Q: What chemical problem does this site set for a binder?

A: It joins two unlike surfaces. One is greasy: a proline and a phenylalanine at the end of the target's chain. The other is a helix rich in positive charge, beside the edge of a strand. A binder has to cover the first with nonpolar side chains and answer the second with negative charge, without crowding either.

Q: The target is the nucleotidyltransferase domain-containing protein from an Anaerolineae bacterium, and the binder is a nanobody. Residues are numbered sequentially along each chain.

Target sequence: MADSTPIAMLPLTEELLKEIRKRVVNAFAPERVILFGSYAESRPTADSDLDLLVVTERPVSREERLQRMQGLFRDMPLPIQVITISRQEFEETRDVIGGIAYPAAKYGRVIYEKPF

Starting nanobody: QVQLQESGGGTVQPGGSLKLSCSAAPEPGFSVFAMGWFRQAPGQEREFVAGILMDVDVTYYADSVKGRFTISRDNAMNAVYLQMNSVKAEDTAVYYCAAVVERGGIVYWRDNRYWGQGTQVTVSS

Backbone model:
Amino acid sequence: MADSTPIAMLPLTEELLKEIRKRVVNAFAPERVILFGSYAESRPTADSDLDLLVVTERPVSREERLQRMQGLFRDMPLPIQVITISRQEFEETRDVIGGIAYPAAKYGRVIYEKPF
Amino acid sequence: QVQLQESGGGTVQPGGSLKLSCSAAPEPGFSVFAMGWFRQAPGQEREFVAGILMDVDVTYYADSVKGRFTISRDNAMNAVYLQMNSVKAEDTAVYYCAAVVERGGIVYWRDNRYWGQGTQVTVSS
């Protein structure tokens, strides 16, 4: 009848994380993918998105990011937000309080790093 | 956390071909995230040759081998292969299989990378 699992109570299983990682890696060929925000800190609310910082070798324009995101998470059970950043900007801003890379670098969980 | 077995090394003439193989046997609870090949010539640092992700169609090649070497995988066997074509004297090295394992969807590169014992490839006439 009705879905018995609220979205805010959906656990981040290993299977879900691996599927998200697979899609992001295929779409962006990143150097690193970092889970951050409320899901990384185990305090999601009903309005929480899954926040991913996708570190790429070269900058990815807003237009290119939107193109690569098209349909990528259509069937996922929760909203997924992707922020892209170049490796250079990540390293320049990771220690800057208030910078976009700071929360991911400080409190994030690395779910992918380019192995080679 | 993973055992690696390499094979296929040997002597080959310049311009010839050789195929290297590596199989991985991860312990329960671990899976192989990526596999690849590095090489080391005497007096040189170990350098990357080629790599492949096990679950995504993504391959990596060093510039020095692009167009000559092809990496492939067999997920049922947890194995990777390096097809070496048009070999040159500078390809002479010990070739090491490398594997990166994961647990729980979280990857820690320093603690999760494993090496084979190496197989010698010698390019000589």

Where does the starting design touch?

A: The binder's F33, A34, F38, F48, L53 and Y60 cover the target's tail, P115 and F116, with F33 and Y60 also reaching Y112. The binder's E102 forms salt bridges with the target's K18 and R21. These structures and all the outcomes below are computed by a structure prediction model, not measured.

Q: The first candidate carries D55K and E102D, both in the binder's CDRs. Which way does predicted binding move?

A: It deteriorates, so the start remains the running best. E102 held the target's K18 and R21, while D55 only brushed K22. The model finds no reliable placement for the variant. A likely reason is that K55 puts positive charge near a positive helix; the shorter D102 may also reach less well, and the pair can't be separated.

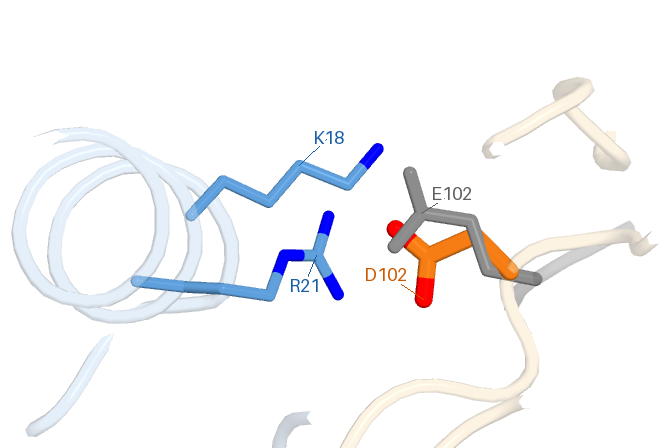
The E102D change laid onto the earlier design's pose, near the target's K18 and R21, with the old side chain gray, the new one orange and the target blue. These views use one predicted model apiece and draw its polar contacts as dashes; some don't hold up in repeat predictions, and the text doesn't count them.

Q: Next come G36L in CDR1 and G51N in CDR2. Would they disrupt binding to the target?

A: Yes, binding is predicted to be badly disrupted, and the start is kept. Both glycines sit lightly against the target's F116. With larger side chains at both positions, the model no longer places the binder reliably. Crowding is a plausible cause, though neither change is tested alone.

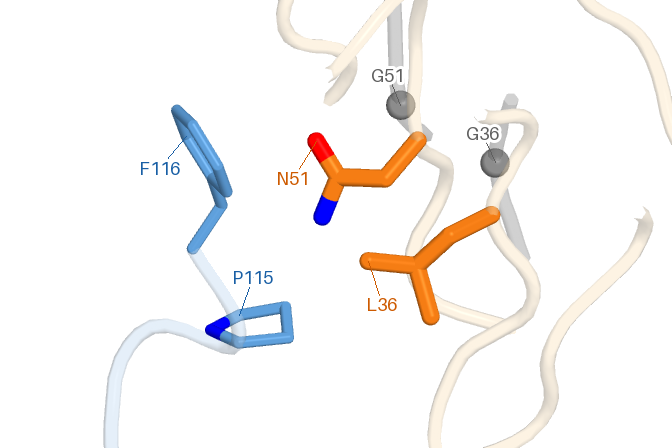
G36L and G51N beside the target's P115 and F116.

Q: What is the predicted effect of G36I with G105V, the latter in CDR3, on complex formation?

A: Complex formation is predicted to be disfavoured, and the start stands. The new side chains do find nonpolar partners: I36 meets the target's F116, and V105 meets L17 and I111. But G105's backbone hydrogen bond to the target's R21 is gone, as are E102's salt bridge to K18 and R113's hydrogen bond to the backbone of P115. The added grease probably doesn't repay those polar losses.

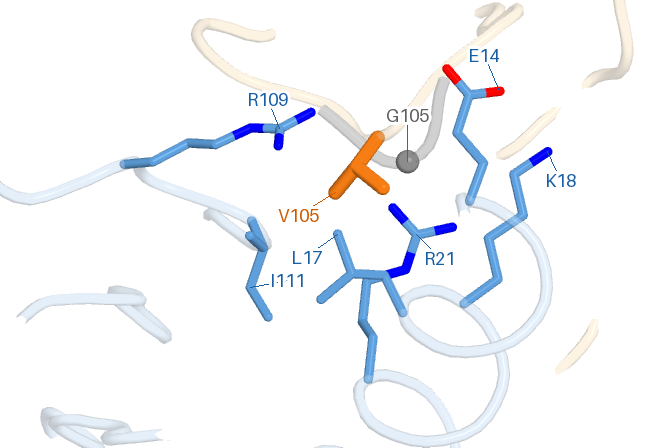
G105V among the target's E14, L17, K18, R21, R109 and I111.

Q: The next candidate pairs A34R in CDR1 with V56L in CDR2. In which direction does predicted binding go?

A: Sharply down; the running best is unchanged. A34 is a small residue against the target's P115 and F116, and V56 rests on K22. No dependable pose emerges for the pair. R34 would bring bulk and charge to a greasy contact, which may be the trouble, but this candidate alone can't assign the blame.

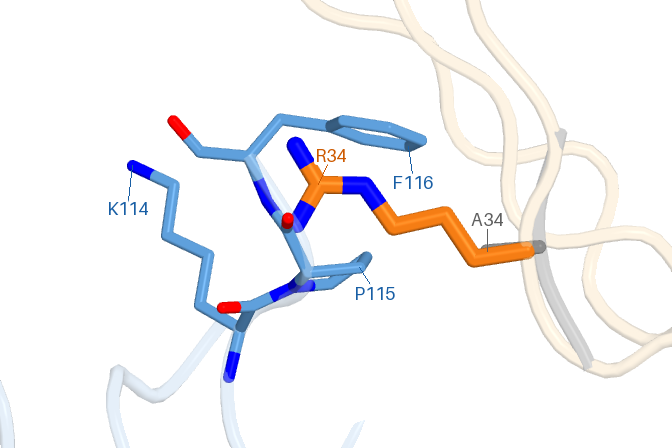
A34R laid onto the earlier design's pose, near the target's K114, P115 and F116.

Q: Would G36R and G51L, at the two glycines near F116, disrupt binding?

A: Yes, by a wide margin in the prediction, so the start is retained. Again the model can't settle the binder on the target. One side chain is charged and the other greasy, so size is the feature they share, and lack of room is a reasonable inference.

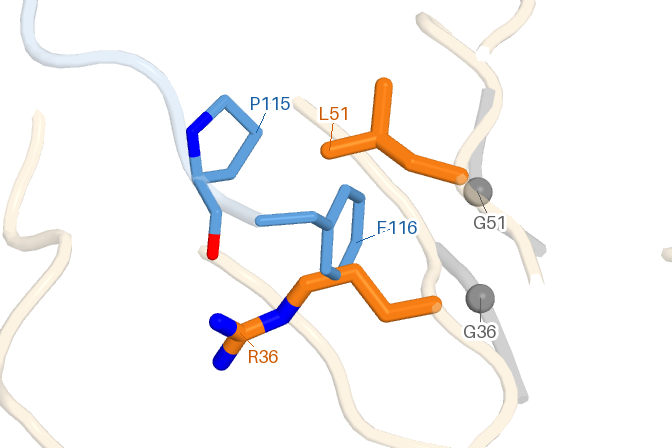
G36R and G51L laid onto the earlier design's pose, beside the target's P115 and F116.

Q: R113Y is a single change in CDR3. What does it do to complex formation?

A: Complex formation is predicted to be favoured, and R113Y is carried forward as the new running best. R113's side chain hydrogen-bonds to the backbone of the target's P115. Y113 keeps that bond and also lies against F116, where an aromatic ring probably suits the greasy surface better than a charged chain.

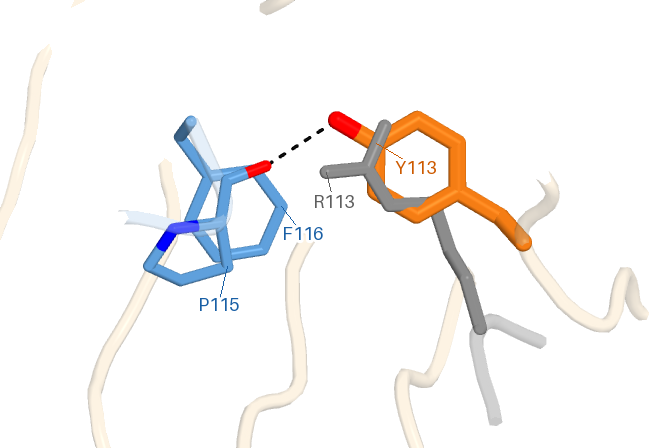
R113Y at the target's P115 and F116.

Q: Onto that design go V101L and I106V, both in CDR3. Which way does predicted binding move?

A: Neither way to speak of, so the running best stays. Position 101 has no steady contact with the target before or after. I106 rests on the target's R109, while the shorter V106 only grazes V110. That contact appears to contribute little here.

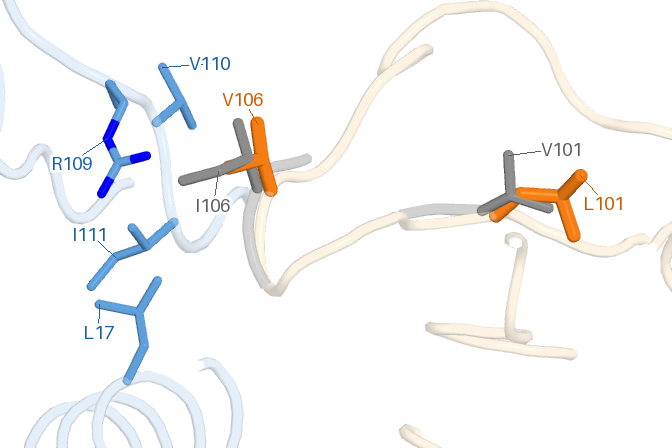
V101L and I106V near the target's L17, R109, V110 and I111.

Q: Would V56R, a single change in CDR2, disrupt binding?

A: Yes, binding is predicted to weaken, and the change is dropped. V56 sits on the target's K22. R56 leaves it for a faint touch on V25 and N26, and Y60 loses its hydrogen bond to Y112. Repulsion between like charges is a natural explanation.

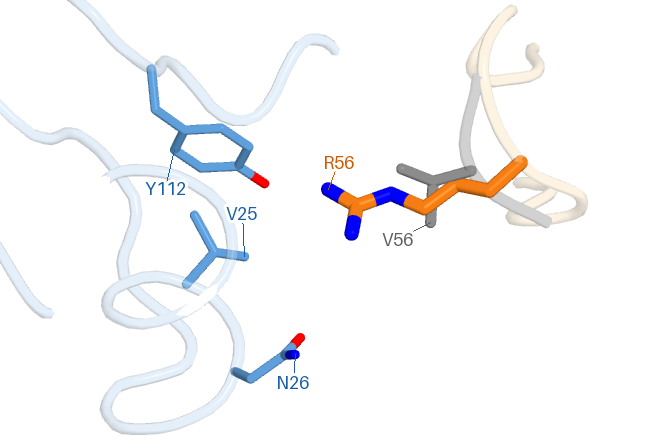
V56R near the target's V25, N26 and Y112, with the old binder laid onto the new pose.

Q: The same position now takes V56L, together with V58G, also in CDR2. What is predicted for complex formation?

A: It is favoured, and both changes join the running best. L56 spreads over the target's R21, K22 and Y112, where V56 met only K22. V58 had just a faint touch on V25 and N26, and G58 has none. Some contacts go, including D55's salt bridge with R21 and Y60's hydrogen bond to Y112. The broader nonpolar cover from L56 may outweigh them, though V58G could also contribute.

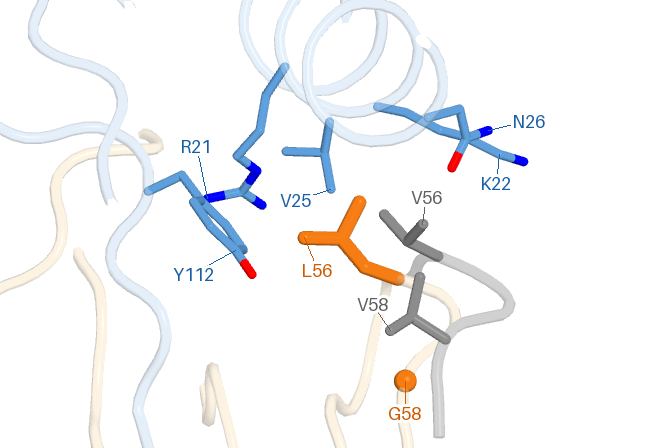
V56L and V58G near the target's R21, K22, V25, N26 and Y112.

Q: In which direction do G105D and Y113L, both in CDR3, take predicted binding?

A: Steeply down, so neither is kept. D105 gains a salt bridge with the target's R109, but L113 loses everything Y113 had: the hydrogen bond to P115's backbone and the packing on F116. Leucine can't make that side-chain hydrogen bond, which probably accounts for part of the fall.

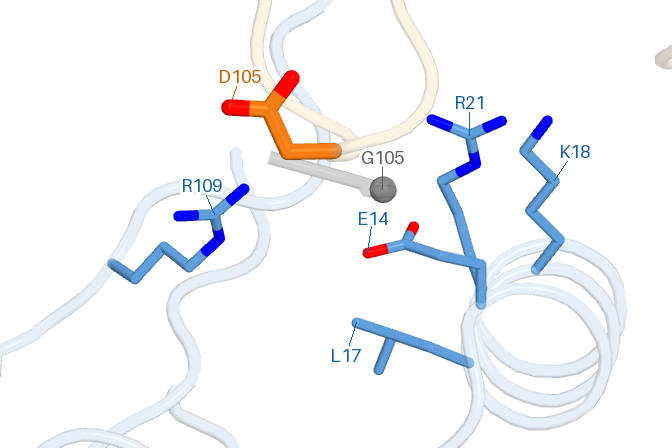
G105D among the target's E14, L17, K18, R21 and R109.

Q: Would G51T with I106V disrupt binding?

A: Yes, severely, according to the prediction, and the running best holds. T51 gains contact with the target's P115 and F116, and V106 still meets R109. Elsewhere, F33 loses P115, A34 loses F116 and L56 loses R21. Since I106V is nearly neutral in its earlier pairing, T51 is the likelier culprit, perhaps by pushing its neighbours off the surface.

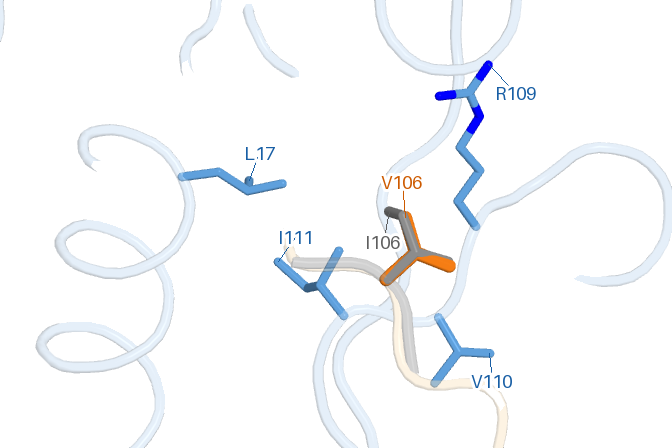
I106V near the target's L17, R109, V110 and I111.

Q: D55W stands alone in CDR2. How does complex formation fare?

A: It is predicted to be disfavoured, and D55 stays. In the running best, D55 forms a salt bridge with the target's K18. W55 has no steady contact with the target, so a charge pair is lost and the large ring appears to put nothing in its place.

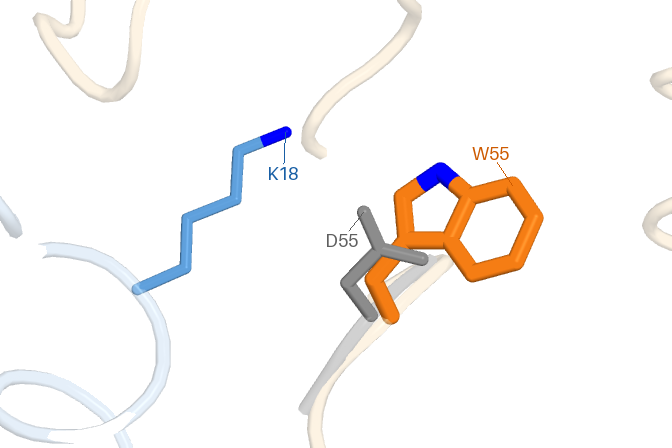
D55W near the target's K18.

Q: F33G in CDR1 and L56F in CDR2 come together. Which way does predicted binding go?

A: Down, and both are set aside. G33 gives up F33's contacts with the target's R21, Y112 and P115. F56 keeps L56's contacts and adds V25. The contacts therefore point towards the missing ring at 33, but the pair doesn't prove it.

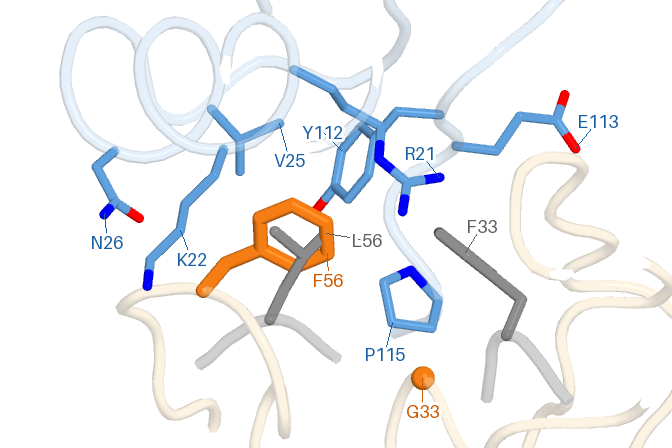
F33G and L56F near the target's R21, K22, V25, N26, Y112, E113 and P115.

Q: Would F33Y, combined with W109G in CDR3, disrupt binding?

A: No, the prediction is that they enhance it, and both enter the running best. Y33 keeps the target's Y112 and P115, gives up R21, and gains a side-chain hydrogen bond to the backbone of E113. G109 loses most of W109's contact with E113 and P115, while the backbone of neighbouring R110 now hydrogen-bonds to E113. Y33's added polar group is a plausible help, but the two changes aren't separated.

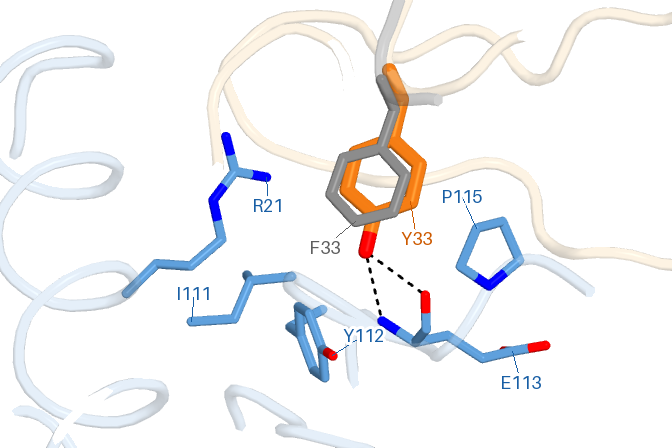
F33Y near the target's R21, I111, Y112, E113 and P115.

Q: What do I52T in CDR2 and G105L in CDR3 do to complex formation?

A: It is predicted to be disfavoured, so they are not adopted. T52 touches the target's F116 as lightly as I52 did. L105 packs on E14, L17, K18 and R21, yet Y33 loses P115, E102 loses its salt bridge with K18, and R110 loses its bond to E113. Bulk at 105 may be shifting the loop.

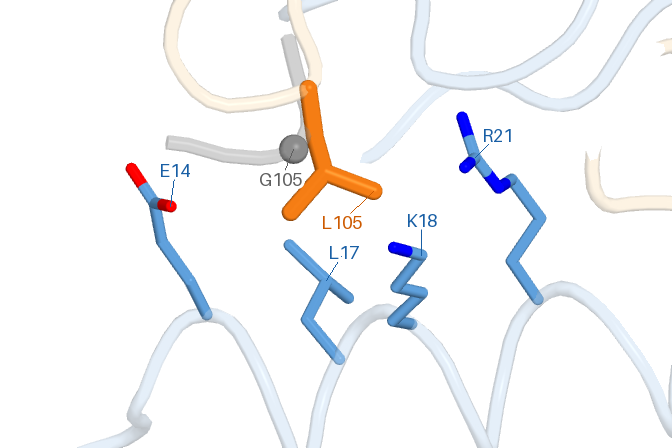
G105L among the target's E14, L17, K18 and R21.

Q: G104A is a single small change in CDR3. Where does predicted binding move?

A: It stays about level, and G104 is kept. A104 touches the target's E14 and L17 as lightly as glycine does. R110's backbone bond to E113 disappears, with no clear cost in the prediction.

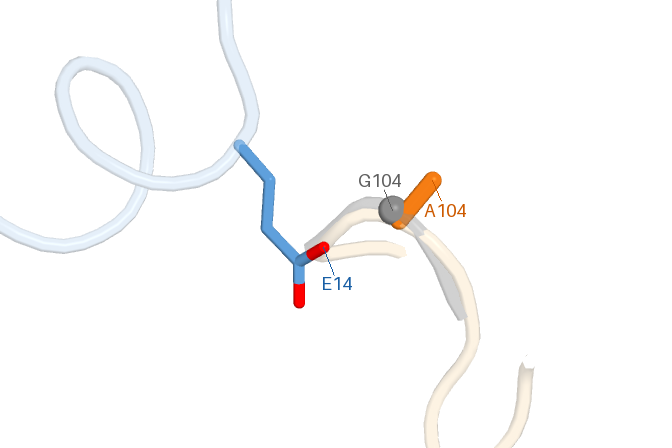
G104A near the target's E14.

Q: Which design is best at the end?

A: The one with F33Y, V56L, V58G, W109G and R113Y, which is predicted to bind far better than the start.

Final nanobody: QVQLQESGGGTVQPGGSLKLSCSAAPEPGFSVYAMGWFRQAPGQEREFVAGILMDLDGTYYADSVKGRFTISRDNAMNAVYLQMNSVKAEDTAVYYCAAVVERGGIVYGRDNYYWGQGTQVTVSS

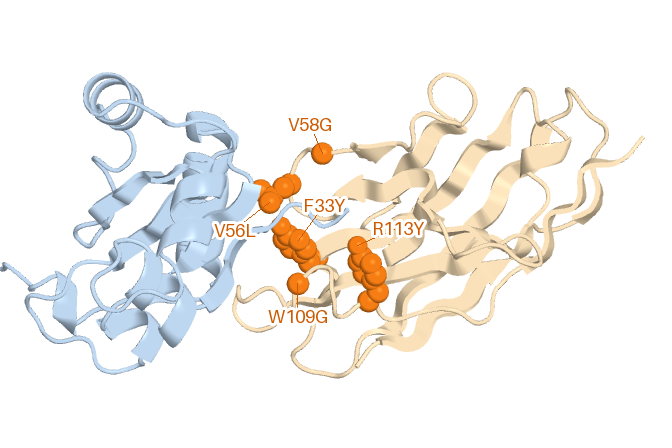
The whole final complex, with the target pale blue, the binder pale orange and the side chains that differ from the start as orange spheres.

Q: What, then, does this target want from a binder?

A: For the tail, P115 and F116, the predictions favor nonpolar and aromatic cover: A34, F38, F48, L53, Y60 and Y113. Tyrosine does double duty at 113, where it packs and hydrogen-bonds to the backbone, and probably at 33 too. For the positive helix, they favor acids at 55 and 102, with an uncharged, greasy leucine at 56 lying across R21, K22 and Y112. Arginine at 56 is disfavoured on its own; lysine at 55 fares badly too, though only alongside E102D.

Keep 36, 51 and 105 as glycine: every larger side chain tried there comes out worse, though always with a partner change. Position 104 tolerates alanine, and 106 seems to tolerate valine. The broader lesson is that a new contact isn't a gain in itself. Several candidates add one and still lose, often as contacts elsewhere slip away.